Mutating a minibinder against Zinc finger BED domain-containing protein 4

The target is Zinc finger BED domain-containing protein 4 from Endopterygota.

Target sequence: MSHTLQLVIKDALFSEERHEIVIKTCRKIVGHFKRSEQASRKLIECQKQCGIPTHSLIQDVEVRWNSTYNMLERLLEQKTAVNLYSVEHDRIDTLSSSDWELMKNLTQVLKFFYEATLDLSFDNACISIVIPLIALLNRKLQFRDENESEVMRSMKTKLHESMNRRFAYVQGHAALITSTLLDPRFKKHIFEF

Starting binder sequence: SLRSDFKDFFNFVIKVVKRKKIKSKKIFSDLKSIKKKFKNADYREILKLYNDLKNVMEMVIDA

Predicted structure:
């Protein structure tokens, strides 16, 4: 499940060049603070001035989508301090207002995936947990909120399409189990997405 | 087995409840009811409880 889920997230997250560019800029910003103890100390000063927690920024590991989610979420938490630092320091890349809004929309969509799967490990991701989680995630992706942005709706659509394609083998496997082991009258309840 | 599959998913939901430090009376009440019904449930009843547990998990994630 973990590898397949990574591919699903990558399909949606990198479906547009704009997302890739913004994430790359985020990595450069985080790297600026990670490479310089002086910059890190000045960020702490900015955090104190803004009255926000003095949490350090988080660098992602590209092969692990949850680390990219943590990087973006932490940057959003620290937006005011990073922006204040940027007023006084020209050597750092910057994010536009629309870039910050994109990051907010991306993390809002991914949060459901993050919360649903954070406690999964390679050793406990068995079919008995995967089947209901996939059904639940698909149901959430199909929900239409009147307040959602176009970015959020587009992301949900792309995630849903990739989920259906990449987890098709799970649905086929579950159908085989149902047809051989369970009463046909109850088959619908297991596979409703 | 279906009973074992249900126990695995139930324990996973409990794991998430603990990590998120859920305080919801409704979530706890629903989990208690599901566990009580599971004790003597036949396979048709377990299928219904599986769906109920999935709905509780959605509430846990959204909490």
């Amino acid at each position: 499940m973990s590898h397949t889920l990574q591919l699903v997230i990558k399909d949606a997250l990198f479906s547009e060049e704009r997302h890739e560019i913004v994430i790359k800029t985020c990595r450069k910003i985080v790297g600026h603070f990670k490479r310089s103890e002086q910059a890190s100390r000045k960020l702490i000063e900015c955090q104190k001035q803004c009255g926000i927690p003095t949490h350090s920024l988080i660098q992602d590991v590209e092969v692990r989508w949850n680390s990219t989610y943590n990087m973006l979420e932490r940057l959003l938490e620290q937006k005011t301090a990073v922006n204040l630092y940027s007023v006084e320091h020209d050597r750092i890349d910057t994010l536009s207002s629309s870039d910050w809004e994109l990051m907010k929309n991306l993390t809002q969509v991914l949060k459901f995936f993050y919360e649903a799967t954070l406690d999964l490990s390679f050793d406990n991701a068995c079919i008995s947990i995967v089947i209901p989680l996939i059904a639940l995630l698909n149901r959430k992706l199909q929900f239409r909120d009147e307040n959602e942005s176009e970015v959020m709706r587009s992301m949900k659509t792309k995630l849903h399409e990739s989920m259906n394609r990449r987890f098709a083998y799970v649905q086929g496997h579950a159908a085989l189990i149902t047809s051989t082991l369970l009463d046909p009258r109850f088959k619908k309840h297991i596979f409703e997405f | 087995s279906l009973r074992s599959d249900f126990k695995d998913f139930f324990n996973f939901v409990i794991k998430v409840v603990k990590r998120k430090k859920i305080k919801s009376k409704k979530i706890f009440s629903d989990l208690k009811s599901i566990k009580k019904k599971f004790k003597n449930a036949d396979y048709r009843e377990i299928l219904k409880l599986y769906n109920d547990l999935k709905n509780v998990m959605e509430m846990v994630i959204d909490a």

Each effect below comes from how a predictive model rates the interface, so structures and outcomes alike are computed rather than measured.

1. K54L, in helix 3 of the binder, increases predicted affinity sharply. The lysine lies against target P132 and L136, with its positive charge close to target R139. Leucine keeps the P132 contact and carries no charge, so relief of repulsion at a largely nonpolar site is the likely benefit. Elsewhere, binder D8 settles against target S128, while binder Y50 loses its hydrogen bond to the S128 backbone. This variant becomes the template.

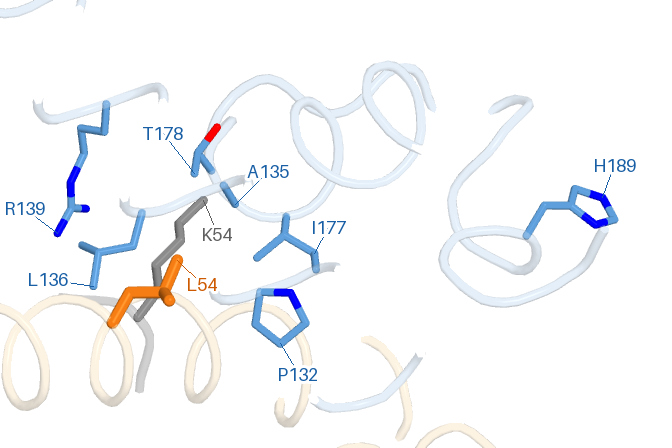
K54L near target P132, L136 and R139, with the old side chain gray, the new one orange and target residues blue. Here and below, any dashes link polar atoms that lie close in one sampled model; the text counts only contacts that most of the models share.

2. R44Y, also in helix 3, leaves predicted affinity about the same. In the template, the arginine makes no lasting contact with the target. Tyrosine reaches target L182, but the added contact brings no evident gain, and the mutation is not kept.

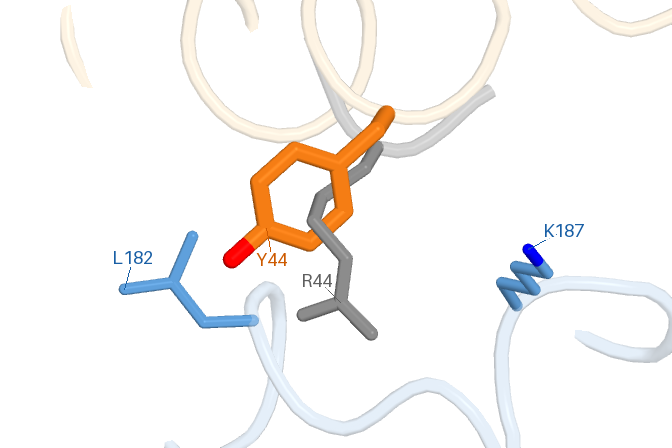
R44Y with target L182 and K187.

3. F12Y and R19Q, both in helix 1, are predicted to be tolerated together. Tyrosine retains the phenylalanine's contacts with target L120, I129 and L133, gives up D119, and hydrogen bonds to the S121 backbone. Glutamine drops the arginine's interactions, including salt bridges to target E115 and D119. Binder K15 also lets go of D119, while binder K20 forms a salt bridge with it. Gains and losses may cancel, and the template stays as it is.

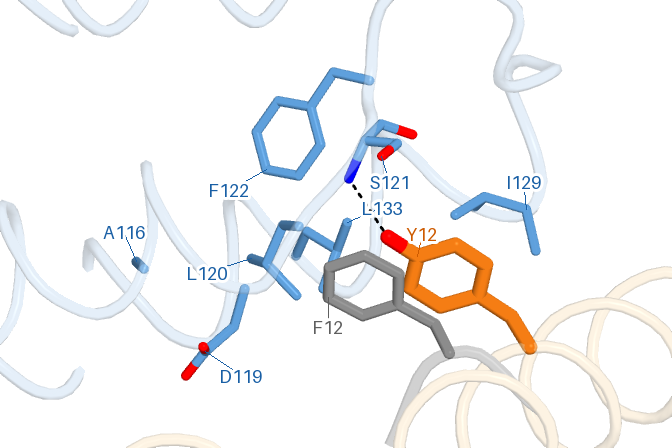
F12Y among target D119, L120, S121, I129 and L133.

4. With F9M in helix 1 and L47N in helix 3, predicted affinity decreases. Methionine preserves the phenylalanine's contacts with target P132 and L133 and adds I129. The polar asparagine loses the leucine's hold on target L182 and I190. Either mutation could be responsible, and neither is carried forward.

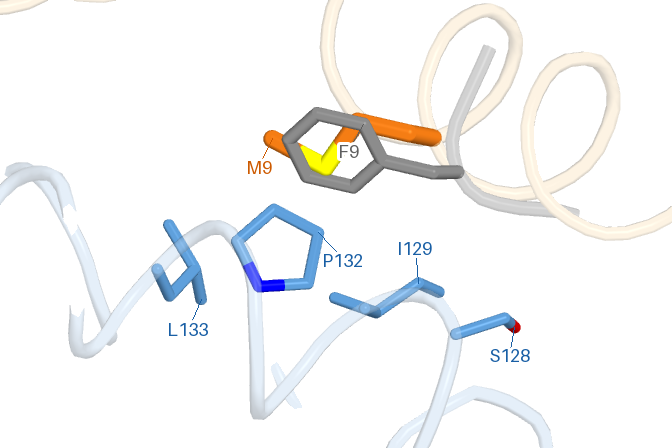
F9M beside target I129, P132 and L133.

5. Combining L54Y and E58Q in helix 3 is predicted to be very damaging. The bulkier tyrosine leaves target P132 for A135, L136 and R139. Glutamine trades target F112 for L136 and, being neutral, cannot keep the glutamate's salt bridges to R139 and K140. Binder N55 also loses its hydrogen bond to R139. Lost charge pairing and a poorer fit at position 54 are both plausible causes.

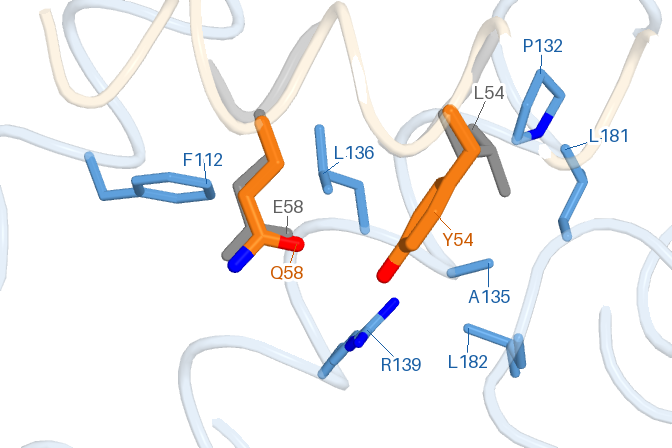
L54Y and E58Q with target F112, P132, A135, L136 and R139.

6. E58R on its own decreases predicted affinity steeply. The template's glutamate rests against target F112 and pairs with the positively charged R139 and K140. With arginine, the model cannot place the binder reliably, so there are no new contacts to read. Putting a positive charge where an acid met these basic residues probably turns attraction into repulsion.

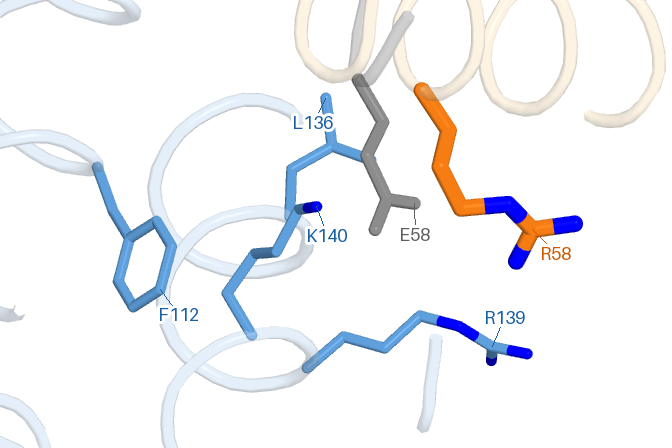
E58R with target F112, R139 and K140.

7. F9M, this time alone, is predicted to be damaging. Methionine again touches target I129 as well as P132 and L133, so lost contacts do not explain the result. A flat, rigid ring may simply fit this nonpolar surface better than a flexible chain. F9M is therefore enough to cause a decline, which leaves the effect of L47N in variant 4 unresolved.

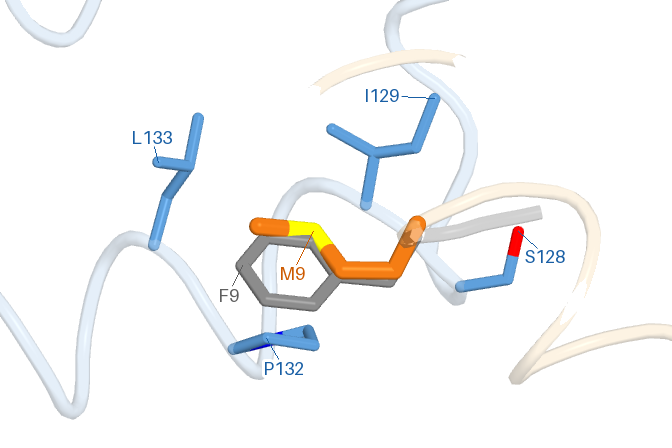
F9M with target S128, I129, P132 and L133.

8. Predicted affinity falls a long way with E58K. Like arginine, lysine removes the acid that pairs with target R139 and K140, and no trustworthy arrangement of the complex emerges. That differently shaped basic side chains fare alike points to charge as the problem.

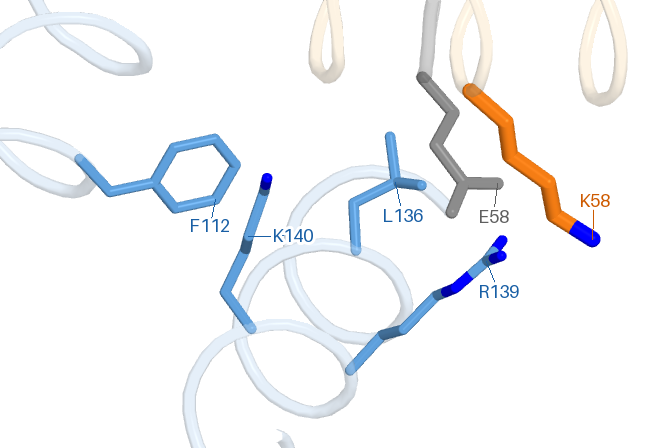
E58K near target F112, R139 and K140.

9. L54N is predicted to be highly damaging. Where leucine sits against target P132, asparagine only grazes P132, L136 and R139, and a new contact between binder L47 and target L181 does not make up for it. Asparagine is uncharged too, so avoiding a positive charge is apparently not enough. The site seems to favor a nonpolar side chain of about leucine's size.

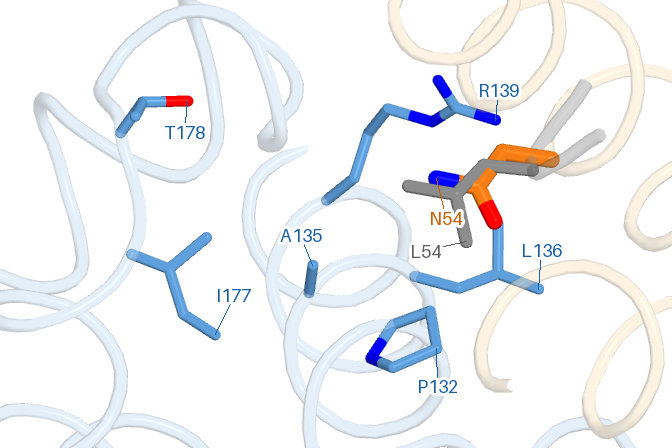
L54N facing target P132, L136 and R139.

10. K20E in helix 1 and N55K in helix 3 together bring a large decrease in predicted affinity. In the template, K20 forms a salt bridge with target E115, and N55 hydrogen bonds to target R139. The variant's binding geometry is too uncertain to interpret. Each mutation would put a charge near a like charge on the target, so either or both could be to blame.

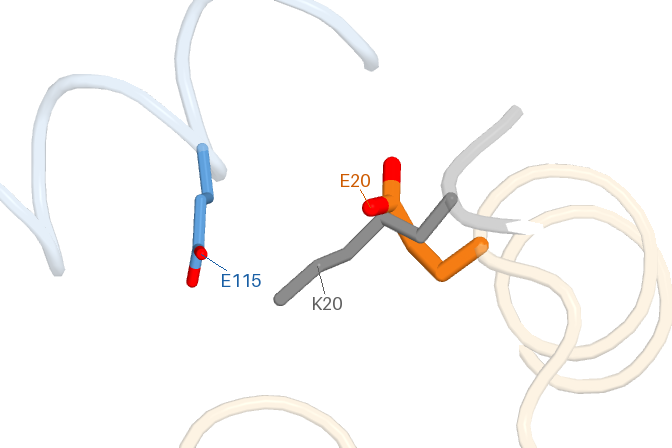
K20E with target E115.

11. The pairing of V16M in helix 1 with N55V is predicted to be damaging. Methionine contacts target A116 instead of the valine's partner, D119. At position 55, valine has no side-chain group that can hydrogen bond to target R139, and it merely brushes that residue. Binder F9 gains a contact with target I129. The lost hydrogen bond is a reasonable suspect, but its effect cannot be separated from that of V16M.

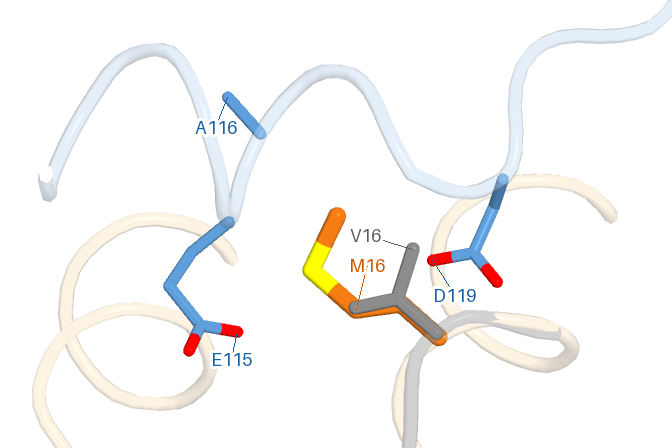
V16M near target E115, A116 and D119.

12. Y50W, in helix 3, lowers predicted affinity. Tyrosine spans target P132, I177 and F191, whereas tryptophan keeps only P132. The larger ring system may be awkward to accommodate here, although the contacts alone do not establish that.

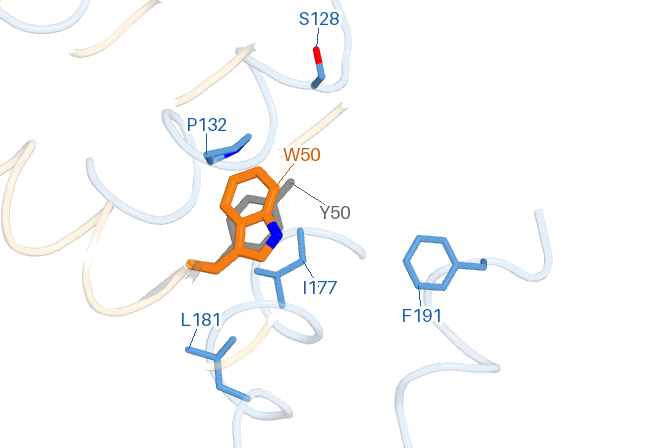
Y50W with target P132, I177 and F191.

13. At the next position, N51P is predicted to be tolerated. The asparagine only skims target I177, T178 and S179, and proline stays in light contact with I177, so little is there to lose. Binder Y50 also comes away from target P132. Proline usually strains a helix, so this result says little about folding stability. The template keeps N51.

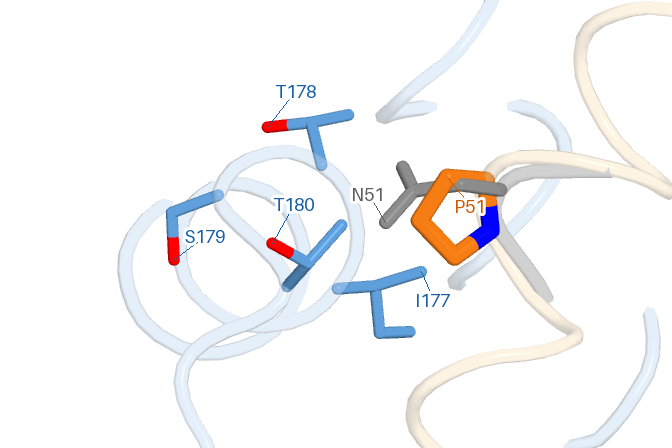
N51P beside target I177, T178 and S179.

14. When D5H in helix 1 accompanies E58Q, predicted affinity decreases greatly. Histidine keeps the aspartate's contact with target S128 and adds a hydrogen bond to it. Glutamine still touches target F112 but forfeits the salt bridges to R139 and K140. The binder also sits differently, with its F12 and K15 losing target D119. E58Q is not isolated here, but every variant lacking the acid at position 58 has done much worse, which suggests the charge matters.

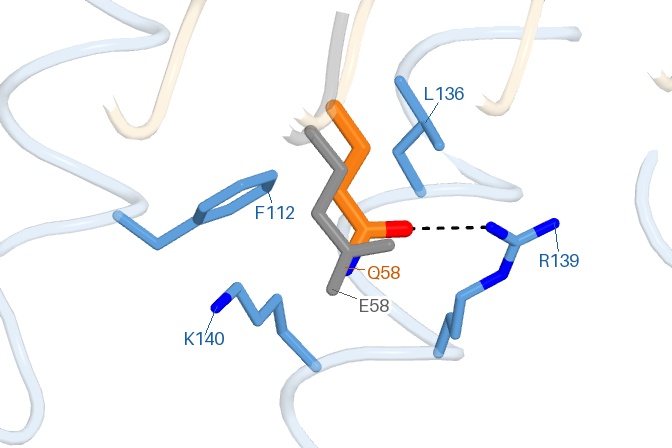
E58Q with target F112, R139 and K140.

15. Y50Q makes no appreciable difference to predicted affinity and is not adopted. Glutamine has only glancing contact with target P132 and I177 and no longer reaches F191. The tyrosine's packing thus appears dispensable, so the decline with tryptophan more likely reflects its bulk than the contacts it lost.

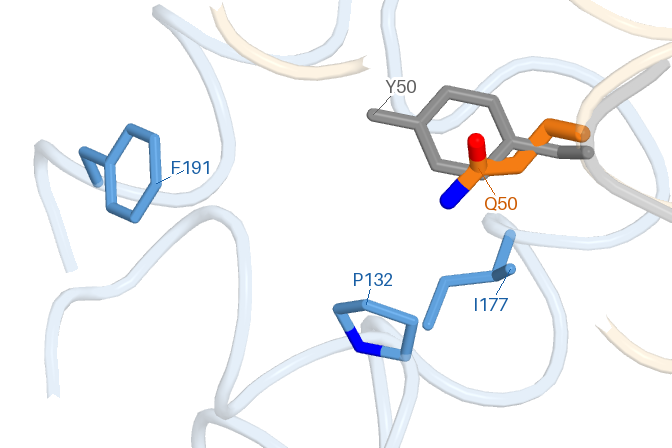
Y50Q near target P132, I177 and F191.

16. I61F, near the end of helix 3, is predicted to be severely damaging. Isoleucine nestles against target F112, E115 and A116. Phenylalanine leaves A116 and extends to L133 and L136. Meanwhile, binder K15 loses target D119, and binder R19 loses its hydrogen bond to the E115 backbone. The ring is probably too large for the site and disturbs the way helix 1 meets the target.

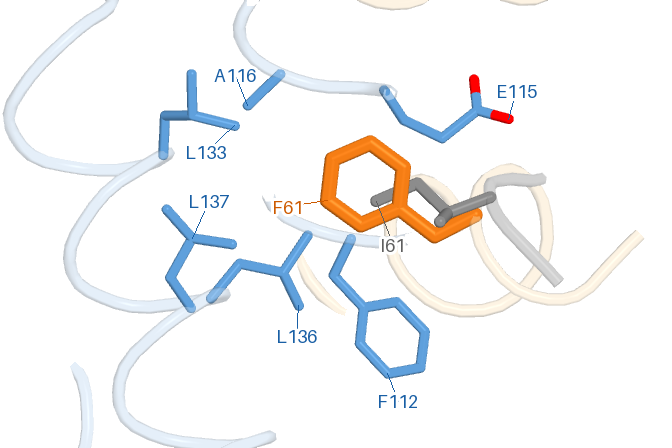
I61F among target F112, E115, A116, L133 and L136.

17. A large drop in predicted affinity follows F12L. Leucine still meets target D119, L120 and I129 but falls short of L133. Binder K15 loses its hydrogen bond to the D119 backbone, while binder D8 picks up target I129. Since tyrosine kept the L133 contact in variant 3, the reach of an aromatic ring seems important here.

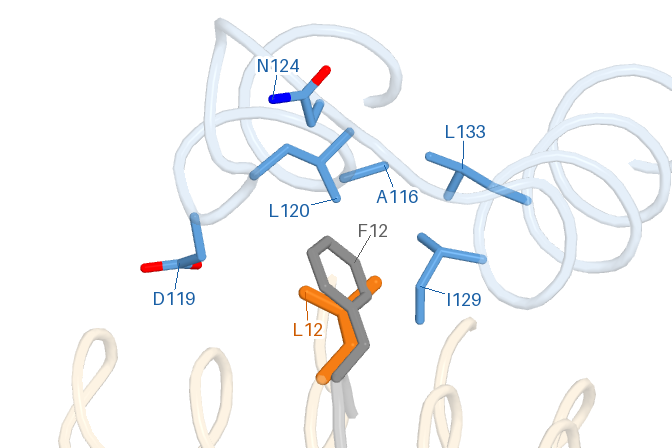
F12L with target D119, L120, I129 and L133.

18. F12Y together with I61V is predicted to be advantageous. Tyrosine holds the phenylalanine's contacts with target D119, L120, I129 and L133 and adds hydrogen bonds to the backbone of A116 and L120. The smaller valine still touches target F112, E115 and A116. Binder M57 gains A116, while binder Y50 loses target P132. The new hydrogen bonds and the reduced bulk may both help, but neither mutation is tested alone. Both are carried forward.

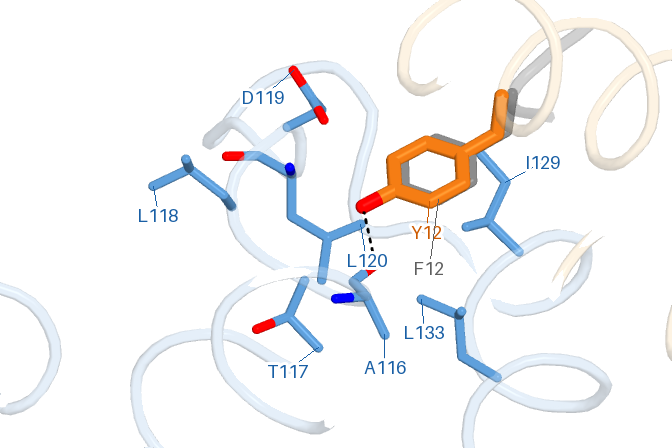
F12Y among target A116, D119, L120, I129 and L133.

Variant 18 is the best design overall. It carries F12Y, K54L and I61V, its interface is modelled with confidence, and its predicted affinity is far above that of the starting binder.

Final binder sequence: SLRSDFKDFFNYVIKVVKRKKIKSKKIFSDLKSIKKKFKNADYREILKLYNDLLNVMEMVVDA

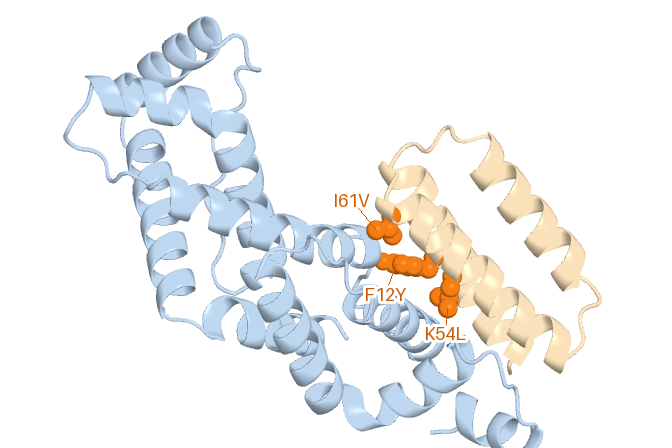
The final complex, with the target pale blue, the binder pale orange and the side chains at positions 12, 54 and 61 as orange spheres.

The predictions favor a binder that covers the target's nonpolar surface around I129, P132 and L133 with well-sized side chains. On helix 1, that means phenylalanine over methionine at position 9 and an aromatic ring over leucine at position 12, where tyrosine can also hydrogen bond to the target backbone. On helix 3, they favor leucine at position 54 against target P132, and valine or isoleucine at position 61 against target F112, E115 and A116.

Around that core, the predictions favor complementary charges, most clearly glutamate at binder position 58 facing target R139 and K140. The final design also pairs binder D62 with K140, N55 with R139, and R19 with target E115 and D119, though none of these binder positions is tested alone, and R19 is replaced without a net predicted loss in variant 3. Binder positions 44 and 51 look permissive, and position 50 accepts glutamine. The substitutions to avoid are a positive charge at 58, lysine or asparagine at 54, tryptophan at 50 and phenylalanine at 61.